A histidine on a strand of CEPU-1, a protein from Trichonephila, marked one end of the site in this study. Beside it lay a hydrophobic patch of leucine and isoleucine, bordered by arginines and polar loops. All structures and outcomes described here were computed, and none rests on a binding measurement.

The target sequence was: MYCKKMEHALKRQQNFQVPFFAETASNLTVAEGRTATLPCVVENLGNYRLAWIHKDRHNLLTLHDQVITRNPRISIHHNNYRSWWLEIKDVKLEDSGHYMCQINTAPMISQTRHLEVVGNV

The starting design, a 91-residue helical minibinder, was: DENEEEEVEEIMDKIIQVLIQFIISLEDNNYEEAIEEMPKLFSLLAKLRKLAKGDPNFIEIYRLAIQIKRHLKKYFKRKKGRDDDDDDDDQ

The two are predicted to dock like this:
């Protein structure tokens, strides 16, 4: 029962509007103590959910418009559920790494950016 | 060891995906889908607990997973006419 219902839902989604990333991911370099802004631009998000994950630390940061992490420097923003950006205030060297913007389609799609935080010389 | 670290990272990534699905299912009241994923979550947690003792990243994942597990158990107790609200399993 459940397997057949799931198959029909997945095929229906593929036949109509499918989310996709409207821009390629570029890497970022940000000076320690500044604010990093990581964009993710998605078309046709619909009822799907967007998540941000810090891959290197295996840390779920946000799910849709909710901040899941206990890190107070993290916030999530969007414009009409299309242009999204993860904000990391007062960046630290330990914030460097790979940040994944993920959409819960089946199969899942994602876009990963590298953030490099540099210290002042 | 490098092979052990790769296995831990793979398991942690899988658990994150399962946790995302649980949160979405709870928000959408799709508890039947959450039930189907529950055995997978606990199998992965058991593996991770054995491999990643003391890892700070594991501690955070584990706490979130336990909160979700308790929430799901409370939901099913209510749905079935609730008769075992004390989930005080010994280790």
């Amino acid at each position: 029962m459940y397997c057949k219902k799931m198959e029909h839902a997945l095929k229906r989604q593929q036949n109509f509007q499918v989310p996709f990333f409207a821009e390629t991911a570029s890497n970022l370099t940000v000076a320690e103590g500044r604010t990093a802004t990581l964009p993710c631009v998605v078309e046709n998000l619909g009822n799907y959910r967007l998540a941000w994950i810090h891959k290197d630390r295996h840390n779920l940061l946000t799910l849709h418009d909710q901040v899941i992490t206990r890190n107070p420097r993290i916030s999530i923003h969007h414009n009409n559920y299309r242009s999204w950006w993860l904000e990391i205030k007062d960046v630290k060297l330990e914030d460097s790494g790979h940040y994944m913007c993920q959409i819960n389609t089946a199969p899942m799609i994602s876009q990963t950016r590298h953030l490099e935080v540099v210290g002042n010389v | 060891d490098e092979n052990e670290e790769e296995e831990v990272e793979e398991i942690m990534d899988k658990i994150i995906q399962v946790l995302i699905q649980f949160i979405i299912s709870l928000e959408d009241n799709n508890y039947e889908e959450a039930i189907e994923e529950m055995p997978k979550l606990f199998s992965l947690l058991a593996k991770l607990r054995k491999l990643a003792k003391g890892d700070p990243n594991f501690i955070e994942i584990y706490r979130l997973a336990i909160q979700i597990k308790r929430h799901l158990k409370k939901y099913f107790k209510r749905k079935k006419g609730r008769d075992d609200d004390d989930d005080d399993d010994d280790q």

The binder's first helix ran from target His58, across Ile53, Leu60 and Leu63, to Arg49. Its third helix placed Glu60 and Arg63 near target Arg70. Each candidate added substitutions to the baseline, the best design up to that point, and was compared with it.

E27L/E32I/E60R/R63M was predicted to be very harmful. No reliable binding mode emerged. Binder Glu60 had formed a salt bridge with target Arg70, so reversing its charge plausibly brought repulsion, outweighing any relief from removing binder Arg63.

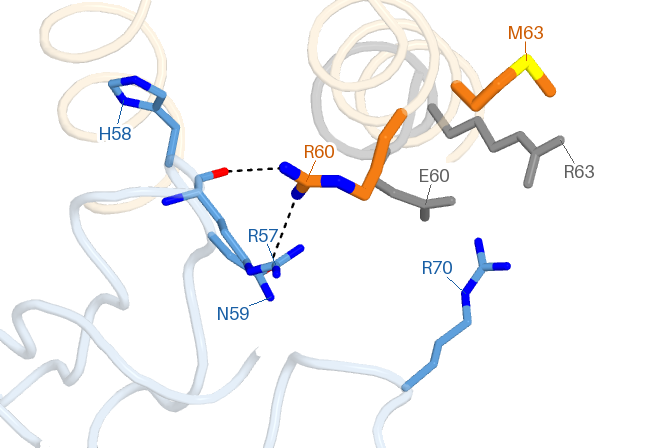
E60R and R63M near target Asn59 and Arg70, with old side chains gray, new ones orange and target residues blue. Only one of the repeated predictions is pictured each time, with dashes for its possible hydrogen bonds; the description keeps to bonds found in a majority of the models.

Q17Y/I24Y was predicted to be harmful. Binder Gln17 had hydrogen-bonded to target Gln102, whereas the tyrosine only grazed Met108. The other tyrosine met the same target residues as Ile24 had (Arg49, Leu63 and Asn104), so its bulk bought no new partner.

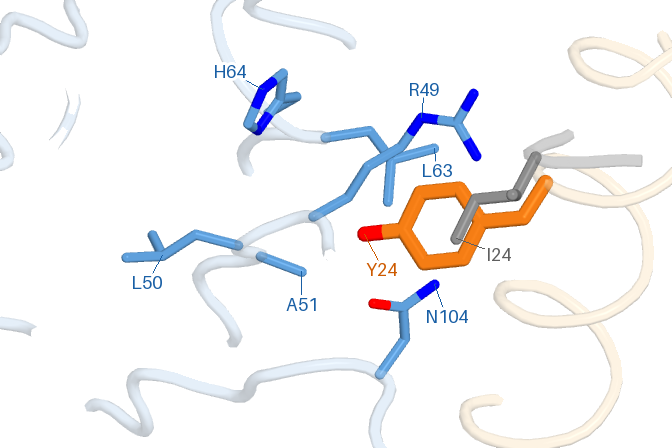
I24Y beside target Arg49, Leu63 and Asn104.

For E9T/I16T/E36W, the prediction was harmful. Binder Ile16 had rested against target Ile53 and His58, and threonine kept only Ile53. A hydroxyl probably suited this hydrophobic spot poorly. Binder Thr9 still reached the histidine, and position 36 stayed off the interface.

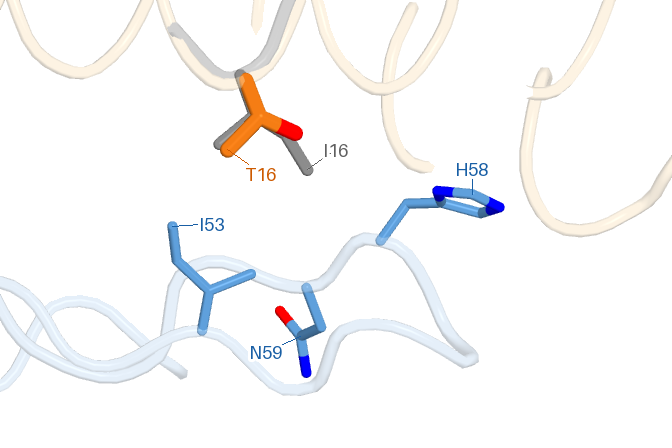
I16T with target Ile53 and His58.

I20M/E36R/N57R/E60W was predicted to be very harmful. The binder shifted, and its Met20 left target Leu60 for Ala51, Leu63, Asn104 and Met108. Binder Trp60 lay along target residues 58 to 60, giving up the salt bridge to Arg70, while the new arginine traded a hydrogen bond with the backbone of target Arg57 for one with His58. The fresh contacts evidently did not repay the losses.

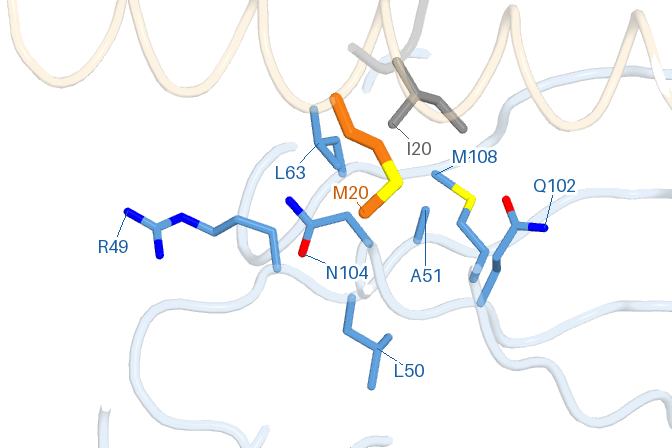
I20M among target Ala51, Leu63, Asn104 and Met108.

E9T/M12L/Q21Y/E60W also came out as very harmful in the prediction. The complex could not be placed with confidence. Binder Glu9 and Met12 had both touched target His58, and the acid facing Arg70 was again removed, so several causes were possible.

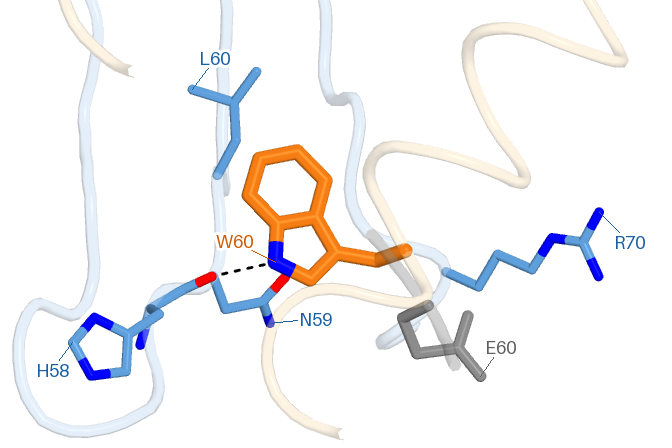
E60W near target His58 and Arg70.

I20L/R63E was predicted to be helpful and became the baseline. The binder settled into a new position, with Leu20 against target Arg49, Ala51, Leu63 and Asn104, where Ile20 had touched Leu60. Binder Glu63 turned a like-charge encounter with target Arg70 into a salt bridge, and binder Asp13 moved its hydrogen bond from target His58 to Gln102. Better shape and better charge pairing may both have contributed.

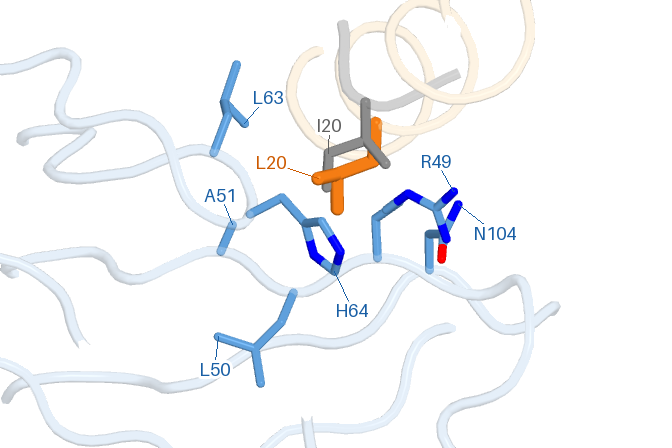
I20L near target Arg49, Ala51, Leu63 and Asn104, with the old binder laid onto the new pose.

M12F/I24V/E60D was predicted to be harmful. Binder Phe12 engaged target Ile53 and His58 more fully than methionine had, and Val24 stayed on Arg49. Binder Asp60 paired with target Arg70 but lost glutamate's contact with Thr69 and its hydrogen bond to the Arg70 backbone, suggesting that reach mattered as well as charge.

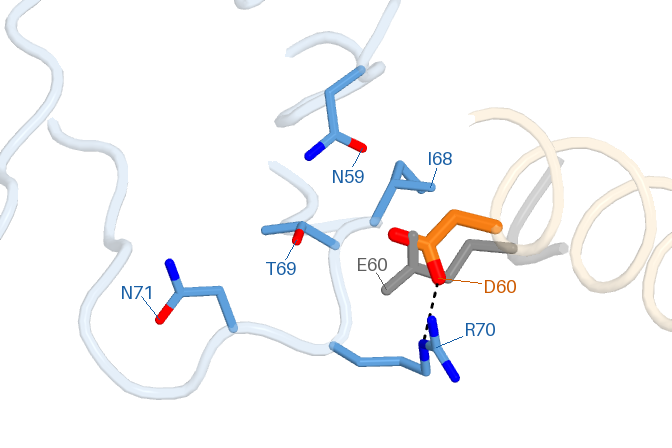
E60D beside target Thr69 and Arg70.

The prediction for E9M/L19I was very harmful. Binder Met9 leaned more closely on target Lys55 and His58, but without an acid's charge. Binder Ile19 hardly reached target Leu63, which leucine had covered, and Leu20 lost target Ala51. Branching close to the backbone may have spoiled the fit at position 19.

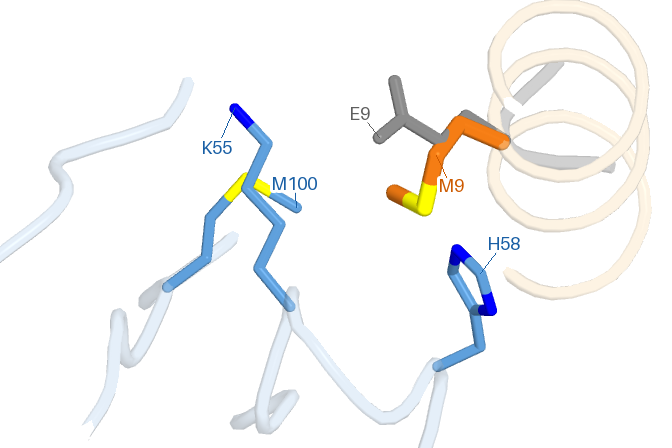
E9M with target Lys55 and His58.

D13E/I24L/E60K was likewise predicted to be very harmful. Binder Glu13 lost aspartate's hydrogen bond to target Gln102, and Leu24 only brushed Arg49. Binder Lys60 found no lasting partner, as might be expected of a positive charge facing target Arg70.

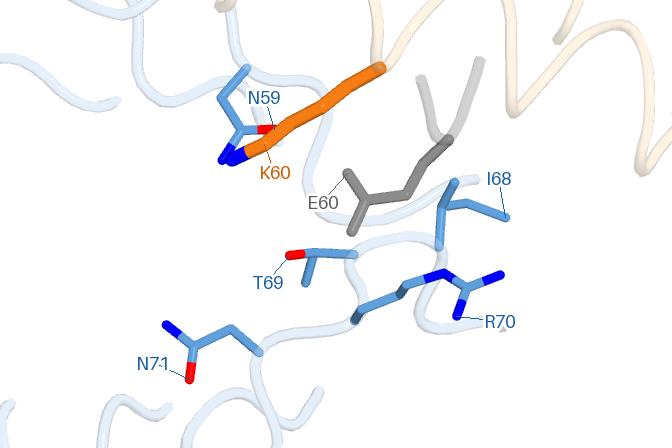
E60K near target Thr69 and Arg70.

D13L/I16V/I24V/A52L was predicted to be helpful, and all four substitutions were carried forward. Binder Leu13 lay against target Met100 and Met108, probably better company for a hydrocarbon than for an acid, and its backbone hydrogen-bonded to Gln102. Binder Val16 added target Leu60 and Gln102 to the existing Ile53 contact. Val24 remained on target Arg49, and Leu52 brought the second helix onto target His58. The credit could not be divided among them.

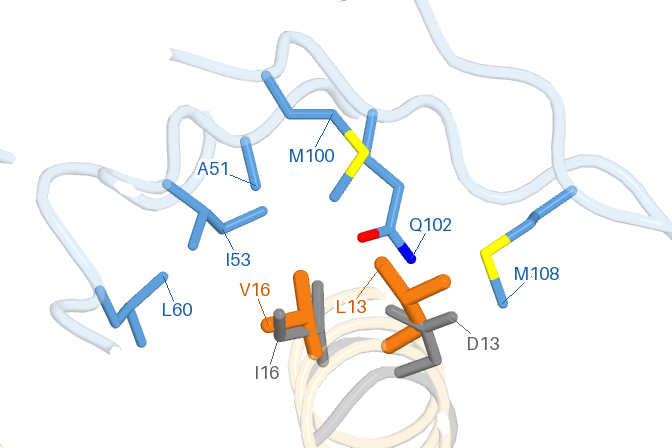
I16V and D13L among target Ile53, Leu60, Met100, Gln102 and Met108.

On this baseline, M12F/E60D was predicted to be harmful. Phenylalanine pressed on target Ile53, His58, Asn59 and Leu60, which methionine had only skimmed. Aspartate again formed a salt bridge with target Arg70 while losing the bond to its backbone. The pair had now fared poorly in two settings, though neither substitution was tested without the other.

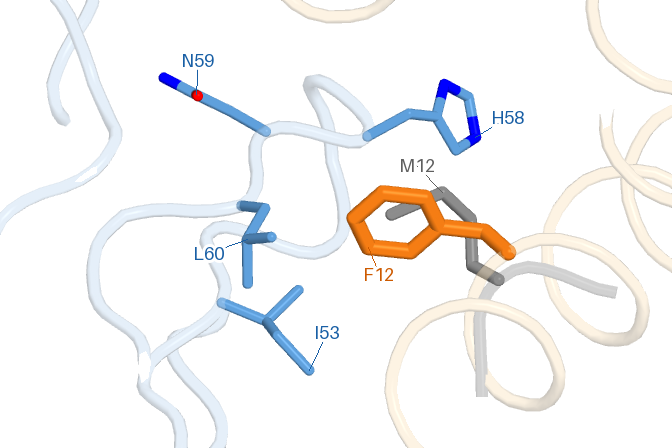
M12F against target Ile53, His58, Asn59 and Leu60.

Q17L/L52Y/E60L was predicted to do harm. Both new leucines kept touching the target but gave up hydrogen bonds to its backbone, at Thr105 for binder position 17 and at Arg70 for position 60. Nonpolar contact seemed a poor exchange at these loops. Binder Tyr52 simply took over leucine's place on target His58.

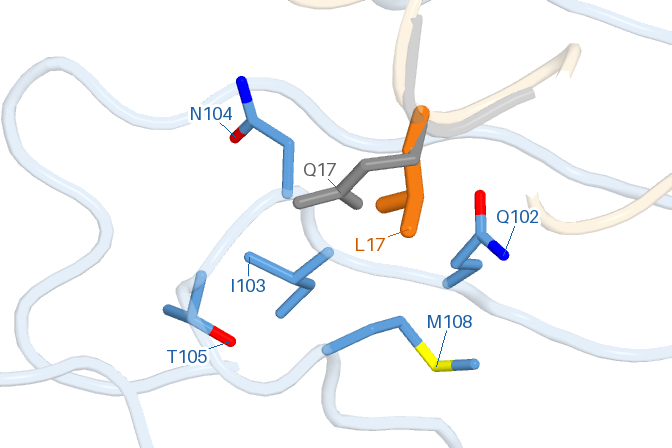
Q17L near target Gln102, Asn104, Thr105 and Met108.

Q17L/L20Y/N57M was predicted to be very harmful. It yielded no trustworthy complex. Binder Leu20 had nestled among target Arg49, Leu50, Ala51, Leu63 and Asn104, where tyrosine may have been too large. The side-chain amides of binder Gln17 and Asn57, both hydrogen-bonded to the target backbone, disappeared too.

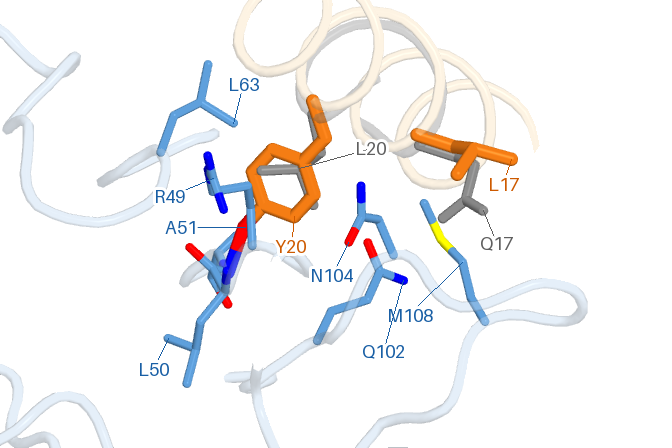
L20Y and Q17L near target Ala51, Leu63 and Asn104.

With K14I/L20F/V24F, the predicted effect was very harmful. The phenylalanines met the same target residues as the side chains they replaced, but binder Leu13 lost its backbone bond to target Gln102, and Ile14 made no steady contact. The rings may have wedged the helix out of its best seating.

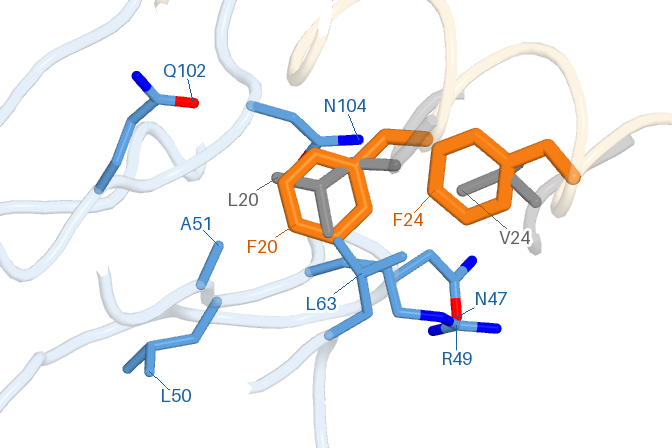
L20F and V24F beside target Arg49, Ala51, Leu63 and Asn104.

Q17K/L19V/N57D/E60Q was predicted to be very harmful as well. With no dependable model of the complex, the cause remained open. The substitutions had altered three binder side chains bonded to the target backbone and shortened the one resting on target Leu63.

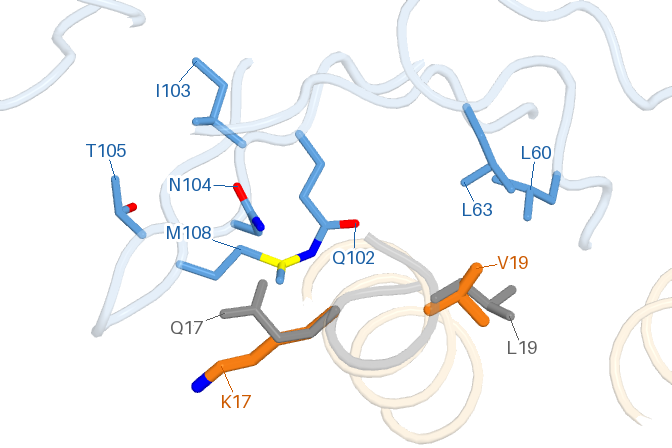
Q17K and L19V near target Leu63, Asn104 and Thr105.

E4R/V8A was predicted to be harmless, but offered no gain and was not kept. Binder position 4 had no regular partner before or after. Ala8 loosened valine's contact with target His58, while binder Glu5 gained a hydrogen bond to that histidine, perhaps in compensation.

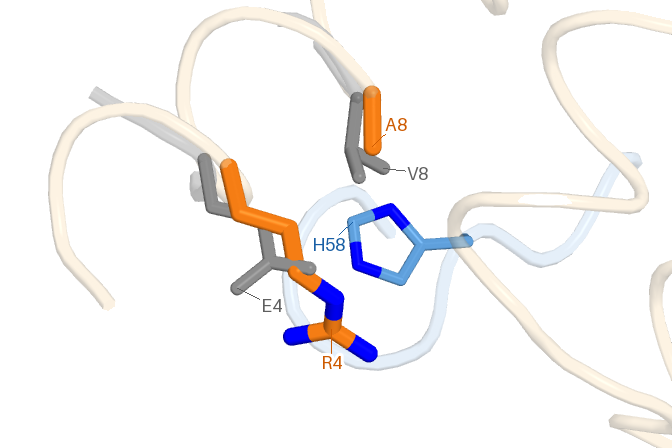
V8A and E4R near target His58.

L13P/Q17N/I61L was predicted to be helpful and became the baseline. Binder Pro13 preserved leucine's contacts with target Met100 and Met108 and the backbone bond to Gln102. Asn17 kept target Asn104 but lost Thr105 and Met108, and Leu61 stayed on target Leu60. Elsewhere, binder Met12 settled against target Ile53, and binder Glu60 gained a salt bridge to Arg70. These contacts did not clearly explain the gain, especially as proline usually strains a helix.

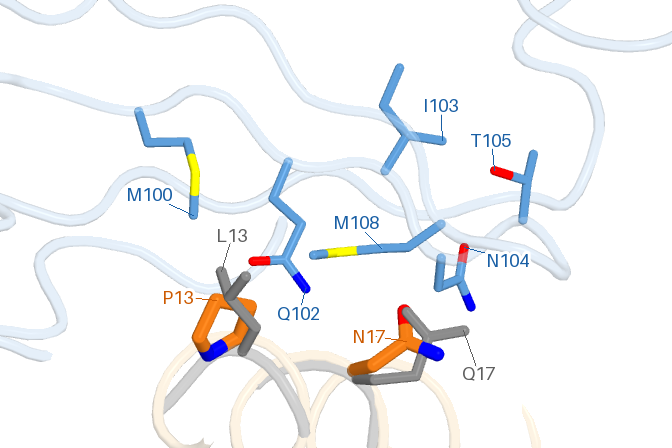
Q17N and L13P with target Met100, Gln102, Asn104 and Met108.

N17Q/L19M/K74R was predicted to be harmless, and the baseline stood. Binder Gln17 restored the bond to the backbone of target Thr105, Met19 covered target Leu63 as leucine had, and position 74 stayed clear of the target. The Thr105 bond therefore appeared optional.

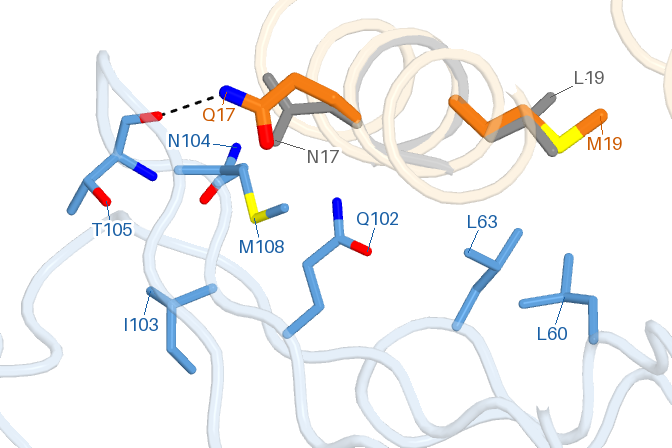
N17Q and L19M near target Leu63, Asn104 and Thr105.

The best design overall carried D13P/I16V/Q17N/I20L/I24V/A52L/I61L/R63E. It was predicted to be far better than the start, with a confidently modelled interface.

Its sequence was: DENEEEEVEEIMPKIVNVLLQFIVSLEDNNYEEAIEEMPKLFSLLAKLRKLLKGDPNFIELYELAIQIKRHLKKYFKRKKGRDDDDDDDDQ

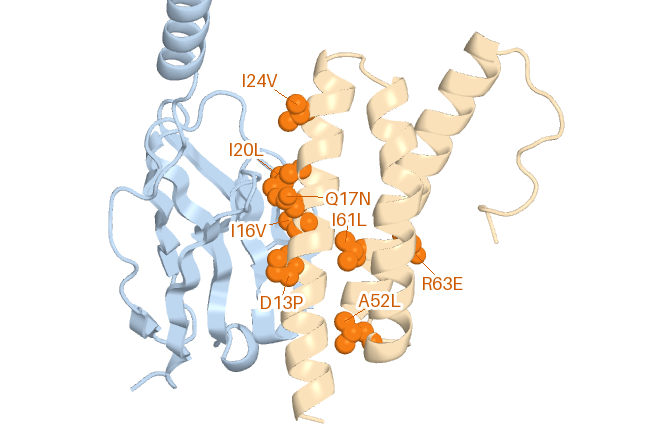
The final complex, with the target pale blue, the binder pale orange and side chains that differ from the start as orange spheres.

The predictions favored a nonpolar stripe of modest side chains along the binder's first helix. Met12 and Val16 covered target Ile53 and Leu60, proline or leucine at 13 met the target's two methionines, and leucine or methionine at 19 covered target Leu63. Leu20 sat centrally by target Ala51 and Asn104, with Ile23 and Val24 against Arg49. From the other helices, Leu52 touched target His58 and Leu61 touched target Leu60.

At the rim, the predictions favored acids opposite the target's arginines: binder Glu27 for Arg49, and binder Glu60 and Glu63 for Arg70. Amides suited binder positions 17 and 57. Every candidate that replaced binder Glu60 fared worse, as did those with aromatic rings at 12, 17, 20 or 24, isoleucine or valine at 19, or threonine at 16. Because substitutions always came in groups, these were patterns to avoid, with no single penalty established.